Engineer: The target is a nucleotidyl transferase AbiEii/AbiGii toxin family protein from Bacilli.

Target sequence: MLVYEKIRASCQQIEDYKLVGNKTRARDLYDIYKILTNPKQAHLREAVLAQDNFYILENIFKAKDVPLELMLKLDSKESDLAEDYKTKVIPQITSSETEDFDYIFFYNKDLFEKLFEEYQNYKQEE

Starting antibody Fv, numbered sequentially along each chain: VH: QVQLVQSGAEVKKPGASVKVSCKASGYTFTKYAIHWVRQAPGQGLEWMGYINPYNGSTKYNEKFKGKATMTSDTSASTAYMELSSLRSDDTAVYYCARFDYATVSGLDYWGQGTTVTVSS VL: DIVMTQSPSTLSASVGDRVTITCKASQSIDLLLAWYQQKPGKAPKLLISDITNRASGVPSRFSGSGSGTEFTLTISSLQPDDFATYFCQQSGLGIMTFGQGTKLEIK

Predicted complex (target, then binder):
Amino acid sequence: MLVYEKIRASCQQIEDYKLVGNKTRARDLYDIYKILTNPKQAHLREAVLAQDNFYILENIFKAKDVPLELMLKLDSKESDLAEDYKTKVIPQITSSETEDFDYIFFYNKDLFEKLFEEYQNYKQEE
Amino acid sequence: QVQLVQSGAEVKKPGASVKVSCKASGYTFTKYAIHWVRQAPGQGLEWMGYINPYNGSTKYNEKFKGKATMTSDTSASTAYMELSSLRSDDTAVYYCARFDYATVSGLDYWGQGTTVTVSS
Amino acid sequence: DIVMTQSPSTLSASVGDRVTITCKASQSIDLLLAWYQQKPGKAPKLLISDITNRASGVPSRFSGSGSGTEFTLTISSLQPDDFATYFCQQSGLGIMTFGQGTKLEIK
């Protein structure tokens, strides 16, 4: 699932000792925001949060040795992501595609926290 | 029961300042932006800006930069908007409204409005 | 800046009528158009978000549609409670811009 790959990639940049090149990338958060807020794809947010898909989520995180708990730590990179958004993402998109960083960031923060909460529920049922 | 309760009506002279409060209850104050919207008598709605109570960040409609100052007190679950150097054309009803980042669905709950009248 | 232009400015209609209010953006918007209802002396009330999504408690006679630069609010069978002013609003570009409003009056 492409969204899970982007979530894992966003979490991976939080754990500095695991990153080669050690680059902050706000582009994945922008992409998650645009994908999941598209009215024609309203079903995708439900699918992302559905426990039936969590075996995929686990495999994606495990493949890169990224702890799922990092979904709760996105705010530790807020300032770095804001700067990357301003300098790297905004120049690559049109003014009509541009969104306020706070909308993008806090959408993702809520999503990651809800996803981790649902994942904990899933593990309790195992 | 999400609720936004604003401070009472104000009558001011030109050149004065006014500070409007917006007290939130029934939800986690820091998870939602607070937007300010004004409505002059007989006119439509005009967006003024927002504050994000989580980190204190603000964004203003360019028209209101230098005029409006938006702040929040997270311990009191209250947002504030101060208007400076009041003029008669600042006479309006001022609303606070909540924005849910998770749904990106617009302004889902509104305060009752605060009437500010600026007269000589 | 995006300008949101509503038409008509005033609409007279009877109970039971189907009415349509149009909102036109000055450029194509990538995200979220909302509709609000406002009665005299009251705060606006969110009716529709994300172009088509009714807010909680909003009757099914209200529907939204559109894409790109043109959006509509449709009331399929007017009720007495529906006579109000309606505003469209875009929020997808980090700022919010309201249309100028459409007043729906009893004929």

Analyst: All structures and outcomes here are a model's predictions, plausible but unverified by measurement.

Engineer: The first design combines heavy A102S and light G92Y. The alanine, in CDR-H3, rests against target D110, and the glycine, in CDR-L3, grazes target E99. Should we expect a downgrade from the start?

Analyst: Yes, a large one is predicted. No reliable pose emerges, so contacts cannot explain it, and neither edit can be blamed alone.

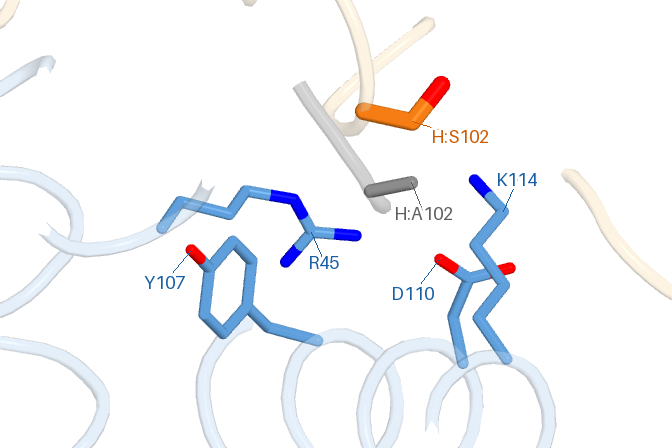
Heavy A102S is overlaid on the starting pose, old side chain gray and new orange, with target R45, Y107, D110 and K114 in blue. Each close-up shows one of several predicted models, with close polar atoms joined by dashes; the discussion ignores those that don't recur across predictions.

Engineer: Light L32H replaces a CDR-L1 leucine that has no consistent target contact. Is it correct that this design outperforms the start?

Analyst: Correct, it is predicted to, and it becomes the current lead. The histidine meets target T37, so the gain probably comes from putting an idle position to use.

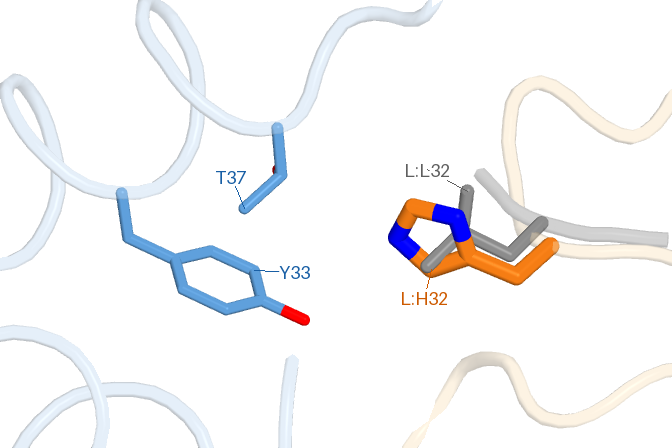
Light L32H is shown with target Y33 and T37.

Engineer: Heavy Y101F removes the hydroxyl from a CDR-H3 ring lying against target D102, Y103 and F106. Is predicted binding tighter or looser?

Analyst: Tighter in the model, so the edit joins light L32H in the current lead. The ring keeps the same partners, while light H32 gains target P39 and heavy N52 loses target F106. The hydroxyl may have been costly to bury beside these aromatic residues without a hydrogen bond to the target.

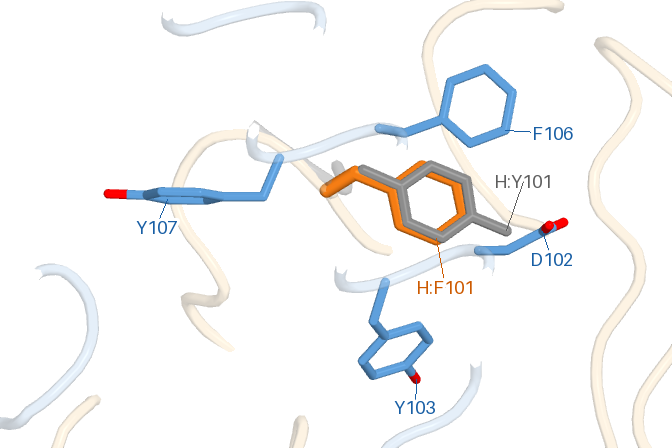
Heavy Y101F is shown with target D102, Y103, F106 and Y107.

Engineer: Heavy N55, in CDR-H2, hydrogen-bonds to target E78 and D102 and touches target F106. Should heavy N55M count as a downgrade?

Analyst: Yes, a steep predicted downgrade, with no dependable pose. Methionine's side chain cannot donate those hydrogen bonds, which is the likely cost.

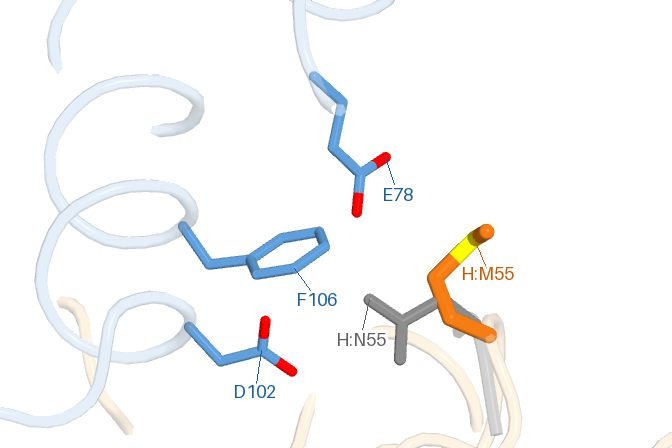
Heavy N55M is overlaid on the earlier pose beside target E78, D102 and F106.

Engineer: Light G92K puts lysine in place of the glycine that grazes target E99. Is it fair to say this outperforms the current lead?

Analyst: No, it is predicted to underperform. The lysine only brushes target S95. Heavy N52 and Y54 pick up target F106 and K109 respectively, but light H32 loses target P39. These contacts give no clear explanation, though the loop may prefer glycine's small size or flexibility.

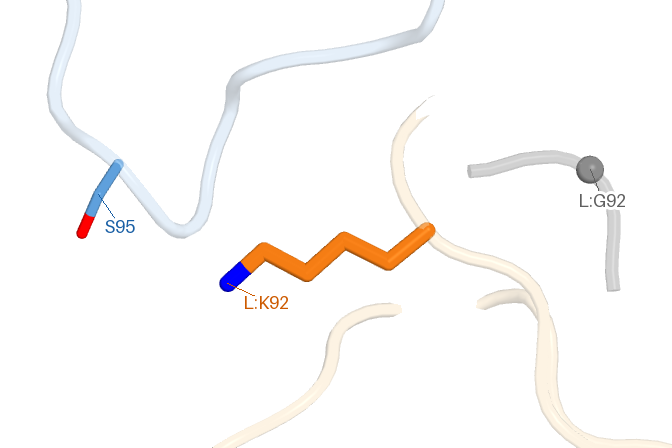
Light G92K is shown near target S95, with the old binder overlaid on the new pose.

Engineer: Heavy N52, in CDR-H2, hydrogen-bonds to target D102. Does heavy N52R make a tighter or a looser binder?

Analyst: Far looser, by prediction. Arginine forms salt bridges with target E78 and D102 and touches target F106, but the pose shifts. Heavy Y50 gains a hydrogen bond to target D102 while heavy S57 loses its own, heavy V104 leaves target Y107, and light H32 loses a bond to the target T37 backbone. Fitting the long side chain seems to cost more than the salt bridges repay.

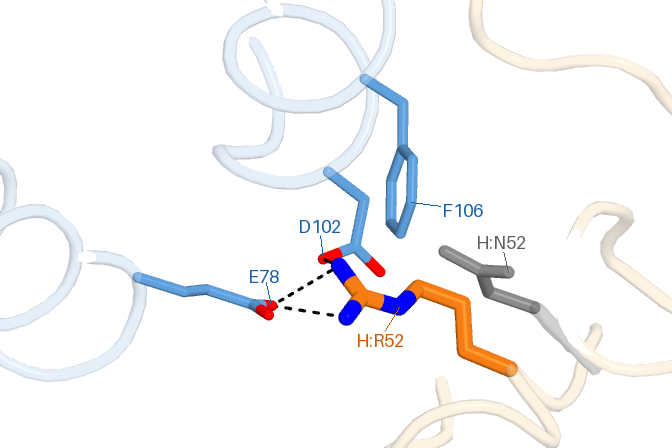
Heavy N52R is shown with target E78, D102 and F106.

Engineer: Heavy N52D swaps that same partner of target D102 for an acid of similar size. Is that a downgrade?

Analyst: Yes, the model predicts a severe one and settles on no trustworthy pose. Aspartate probably repels target D102. Together with arginine, it suggests this position needs a compact hydrogen-bond donor.

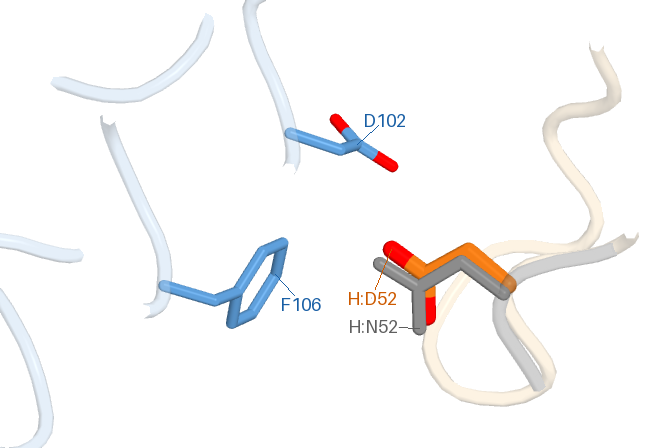
Heavy N52D is overlaid on the earlier pose beside target D102 and F106.

Engineer: Heavy H35, in CDR-H1, hydrogen-bonds to target Y103. Is it correct that heavy H35L outperforms the current lead?

Analyst: Incorrect; it is expected to underperform badly. Leucine makes no lasting target contact. Light L31 and H32 find new contacts, but heavy Y50 loses target Y103, heavy V104 loses target Y107, and light H32 loses its bond to the target T37 backbone. Heavy H35 likely helps seat target Y103 among the surrounding rings.

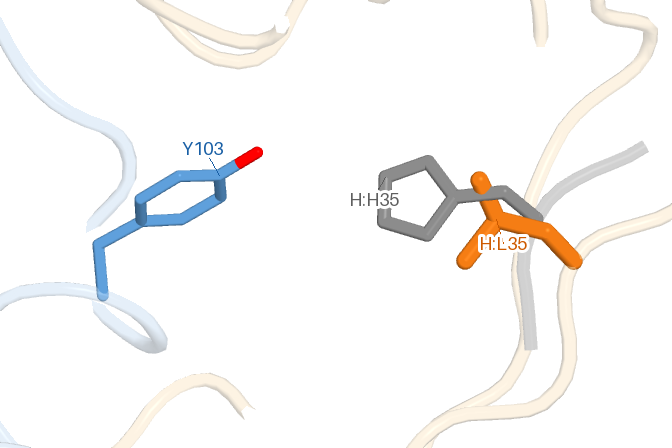
Heavy H35L is shown with target Y103.

Engineer: Light I29S changes a CDR-L1 residue that just skims target S96. Tighter or looser?

Analyst: Neither; predicted affinity roughly matches the current lead, which stays. Serine skims the same residue, so this position appears to contribute little.

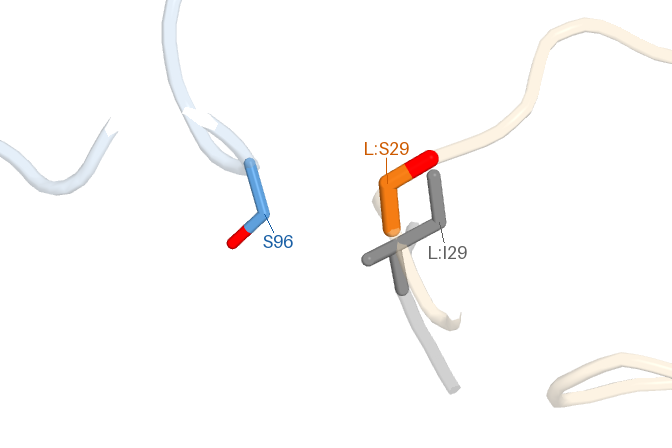
Light I29S is shown with target S96.

Engineer: Heavy Y54K comes with light D30Y. The CDR-H2 tyrosine hydrogen-bonds to target D75 and leans on target F106, while the CDR-L1 aspartate forms a salt bridge with target K34. Should this design be considered a downgrade?

Analyst: Yes, a major one in the prediction, and its pose is uncertain. Losing either the ring or the charge pair could be responsible, and this design cannot separate them.

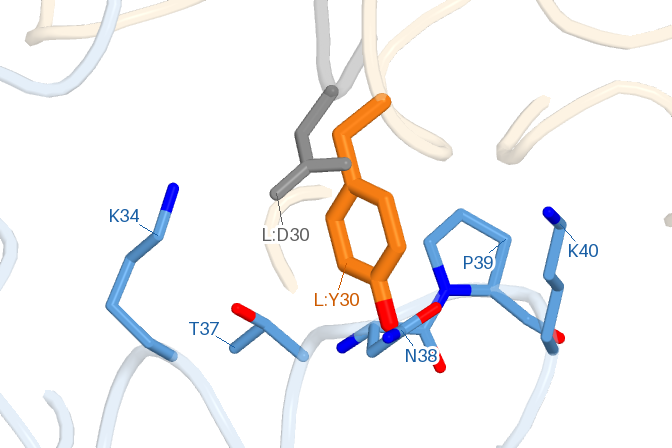
Light D30Y is overlaid on the earlier pose beside target K34, T37, N38, P39 and K40.

Engineer: Heavy Y54M changes only that tyrosine, the partner of target D75 and F106. Can we say it outperforms the current lead?

Analyst: No, its computed performance is far worse. Methionine still touches target F106 but loses the bond to target D75. Heavy V104 gains target T37, while light H32 loses target P39 and its bond to the target T37 backbone. Hydrophobic contact alone is apparently not enough here.

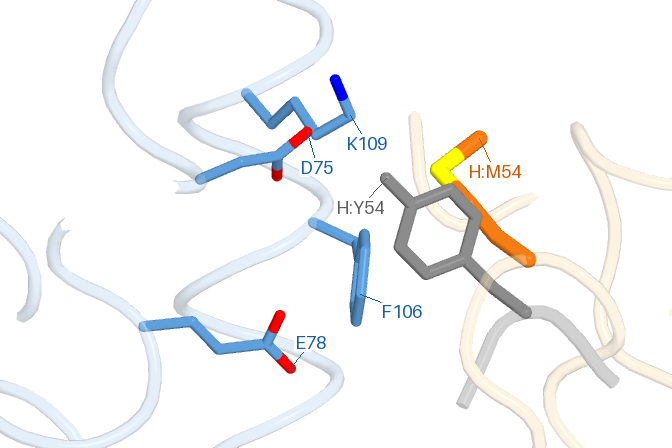
Heavy Y54M is shown with target D75, E78, F106 and K109.

Engineer: Consider heavy F99H with light G94S. The CDR-H3 phenylalanine sits against target Y103, and the CDR-L3 glycine bonds to target E99 through its own backbone. Is binding tighter or looser?

Analyst: Neither; modelled affinity is about level, so neither edit is kept. Histidine stays against target Y103 and adds a hydrogen bond to it. Serine retains the backbone bond, adds another to target E99 and touches target Y103. Heavy V104 trades target Y107 for Y33. The new bonds may only repay the cost of taking polar groups out of water.

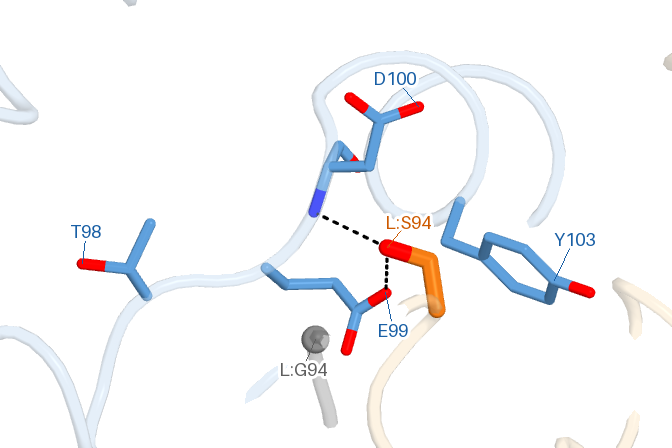
Light G94S is shown with target T98, E99, D100 and Y103.

Engineer: Heavy S57Y is paired with heavy F99E. The CDR-H2 serine hydrogen-bonds to target D102, and the phenylalanine contacts target Y103. Is this a downgrade?

Analyst: Yes, a large predicted one. Tyrosine bonds to the target T98 backbone and lies along target T98, E99 and D100, while glutamate bonds to target Y103. The pose moves, and despite new contacts from heavy A33 and N52, heavy Y54 loses target D75 and F106, and heavy N55 loses target E78. A charge replacing a ring may be the trouble, though neither edit is isolated.

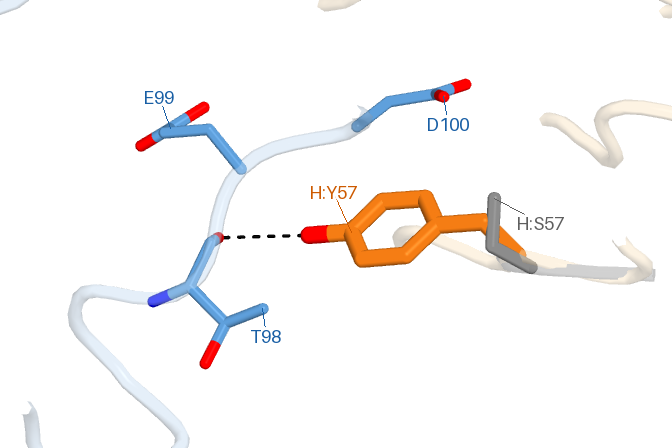
Heavy S57Y is shown with target T98, E99 and D100, the old binder overlaid on the new pose.

Engineer: Now heavy S57Y comes with light L93N. The serine bonds to target D102, and the CDR-L3 leucine's backbone bonds to target E99. Is it correct that this outperforms the current lead?

Analyst: Correct, according to the model, and both edits are carried forward. Tyrosine hydrogen-bonds to target D100 and rests against it and target D102. Asparagine keeps the bond to target E99 and settles against target T98, adding a backbone-to-backbone bond. Heavy K59 gains a salt bridge with target D100, though light H32 loses target P39. A fuller grip on this target loop probably explains the gain, which belongs to the pair.

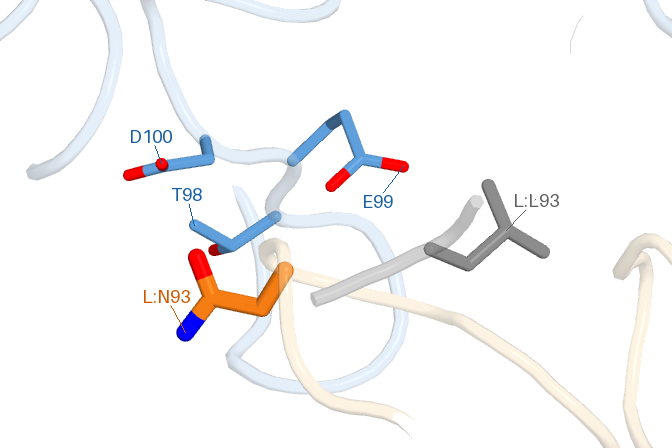
Light L93N is shown with target T98, E99 and D100, the old binder overlaid on the new pose.

Engineer: Take heavy K31L with heavy Y57L. The CDR-H1 lysine forms a salt bridge with target D110 but sits near the like charge of target K114. The tyrosine engages target D100 and D102. Tighter or looser?

Analyst: Much looser, as modelled. Heavy L31 has no stable target contact, heavy L57 scarcely reaches target D102, and heavy K59 loses its salt bridge. The lost polar contacts likely outweigh any relief from repulsion, but each edit's share is unknown.

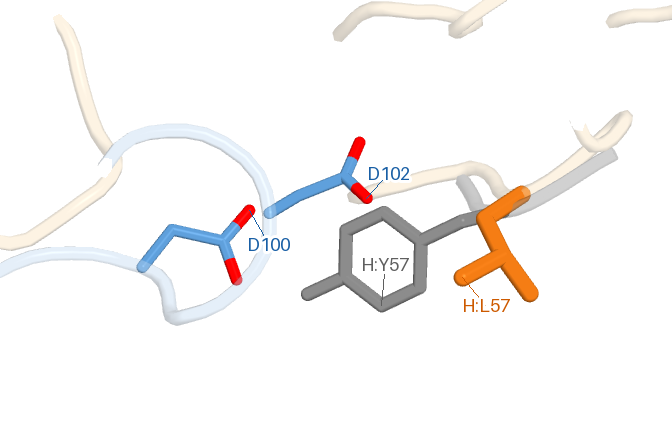
Heavy Y57L is shown with target D100 and D102.

Engineer: Which design is best overall?

Analyst: The one carrying heavy S57Y and Y101F with light L32H and L93N. It is predicted to be far better than the start, with a confidently modelled interface: VH: QVQLVQSGAEVKKPGASVKVSCKASGYTFTKYAIHWVRQAPGQGLEWMGYINPYNGYTKYNEKFKGKATMTSDTSASTAYMELSSLRSDDTAVYYCARFDFATVSGLDYWGQGTTVTVSS VL: DIVMTQSPSTLSASVGDRVTITCKASQSIDLHLAWYQQKPGKAPKLLISDITNRASGVPSRFSGSGSGTEFTLTISSLQPDDFATYFCQQSGNGIMTFGQGTKLEIK

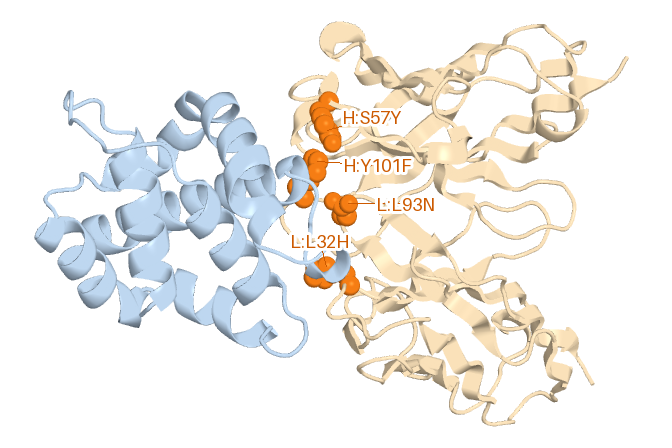
The final complex shows the target in pale blue and the binder in pale orange, with side chains changed from the start as orange spheres.

Engineer: What does this target want from a binder?

Analyst: The predictions favor hydrogen-bond donors facing target D75, E78, D100 and D102: compact asparagines at heavy 52 and 55, tyrosines at heavy 50, 54 and 57, and lysine at heavy 59. Around target Y103 and F106 they favor rings, with heavy H35 supplying a hydrogen bond and heavy F99 and F101 supplying nonpolar surface. Heavy K31 pairs with target D110, light H32 meets target T37, and the backbones of light N93 and G94 hold target T98 and E99.

They disfavor aliphatic replacements at heavy 35, 54 and 55, arginine or aspartate at heavy 52, and probably bulk at light 92. Extra bonds seem to help only if the binder stays seated, and even then a predicted gain is not assured.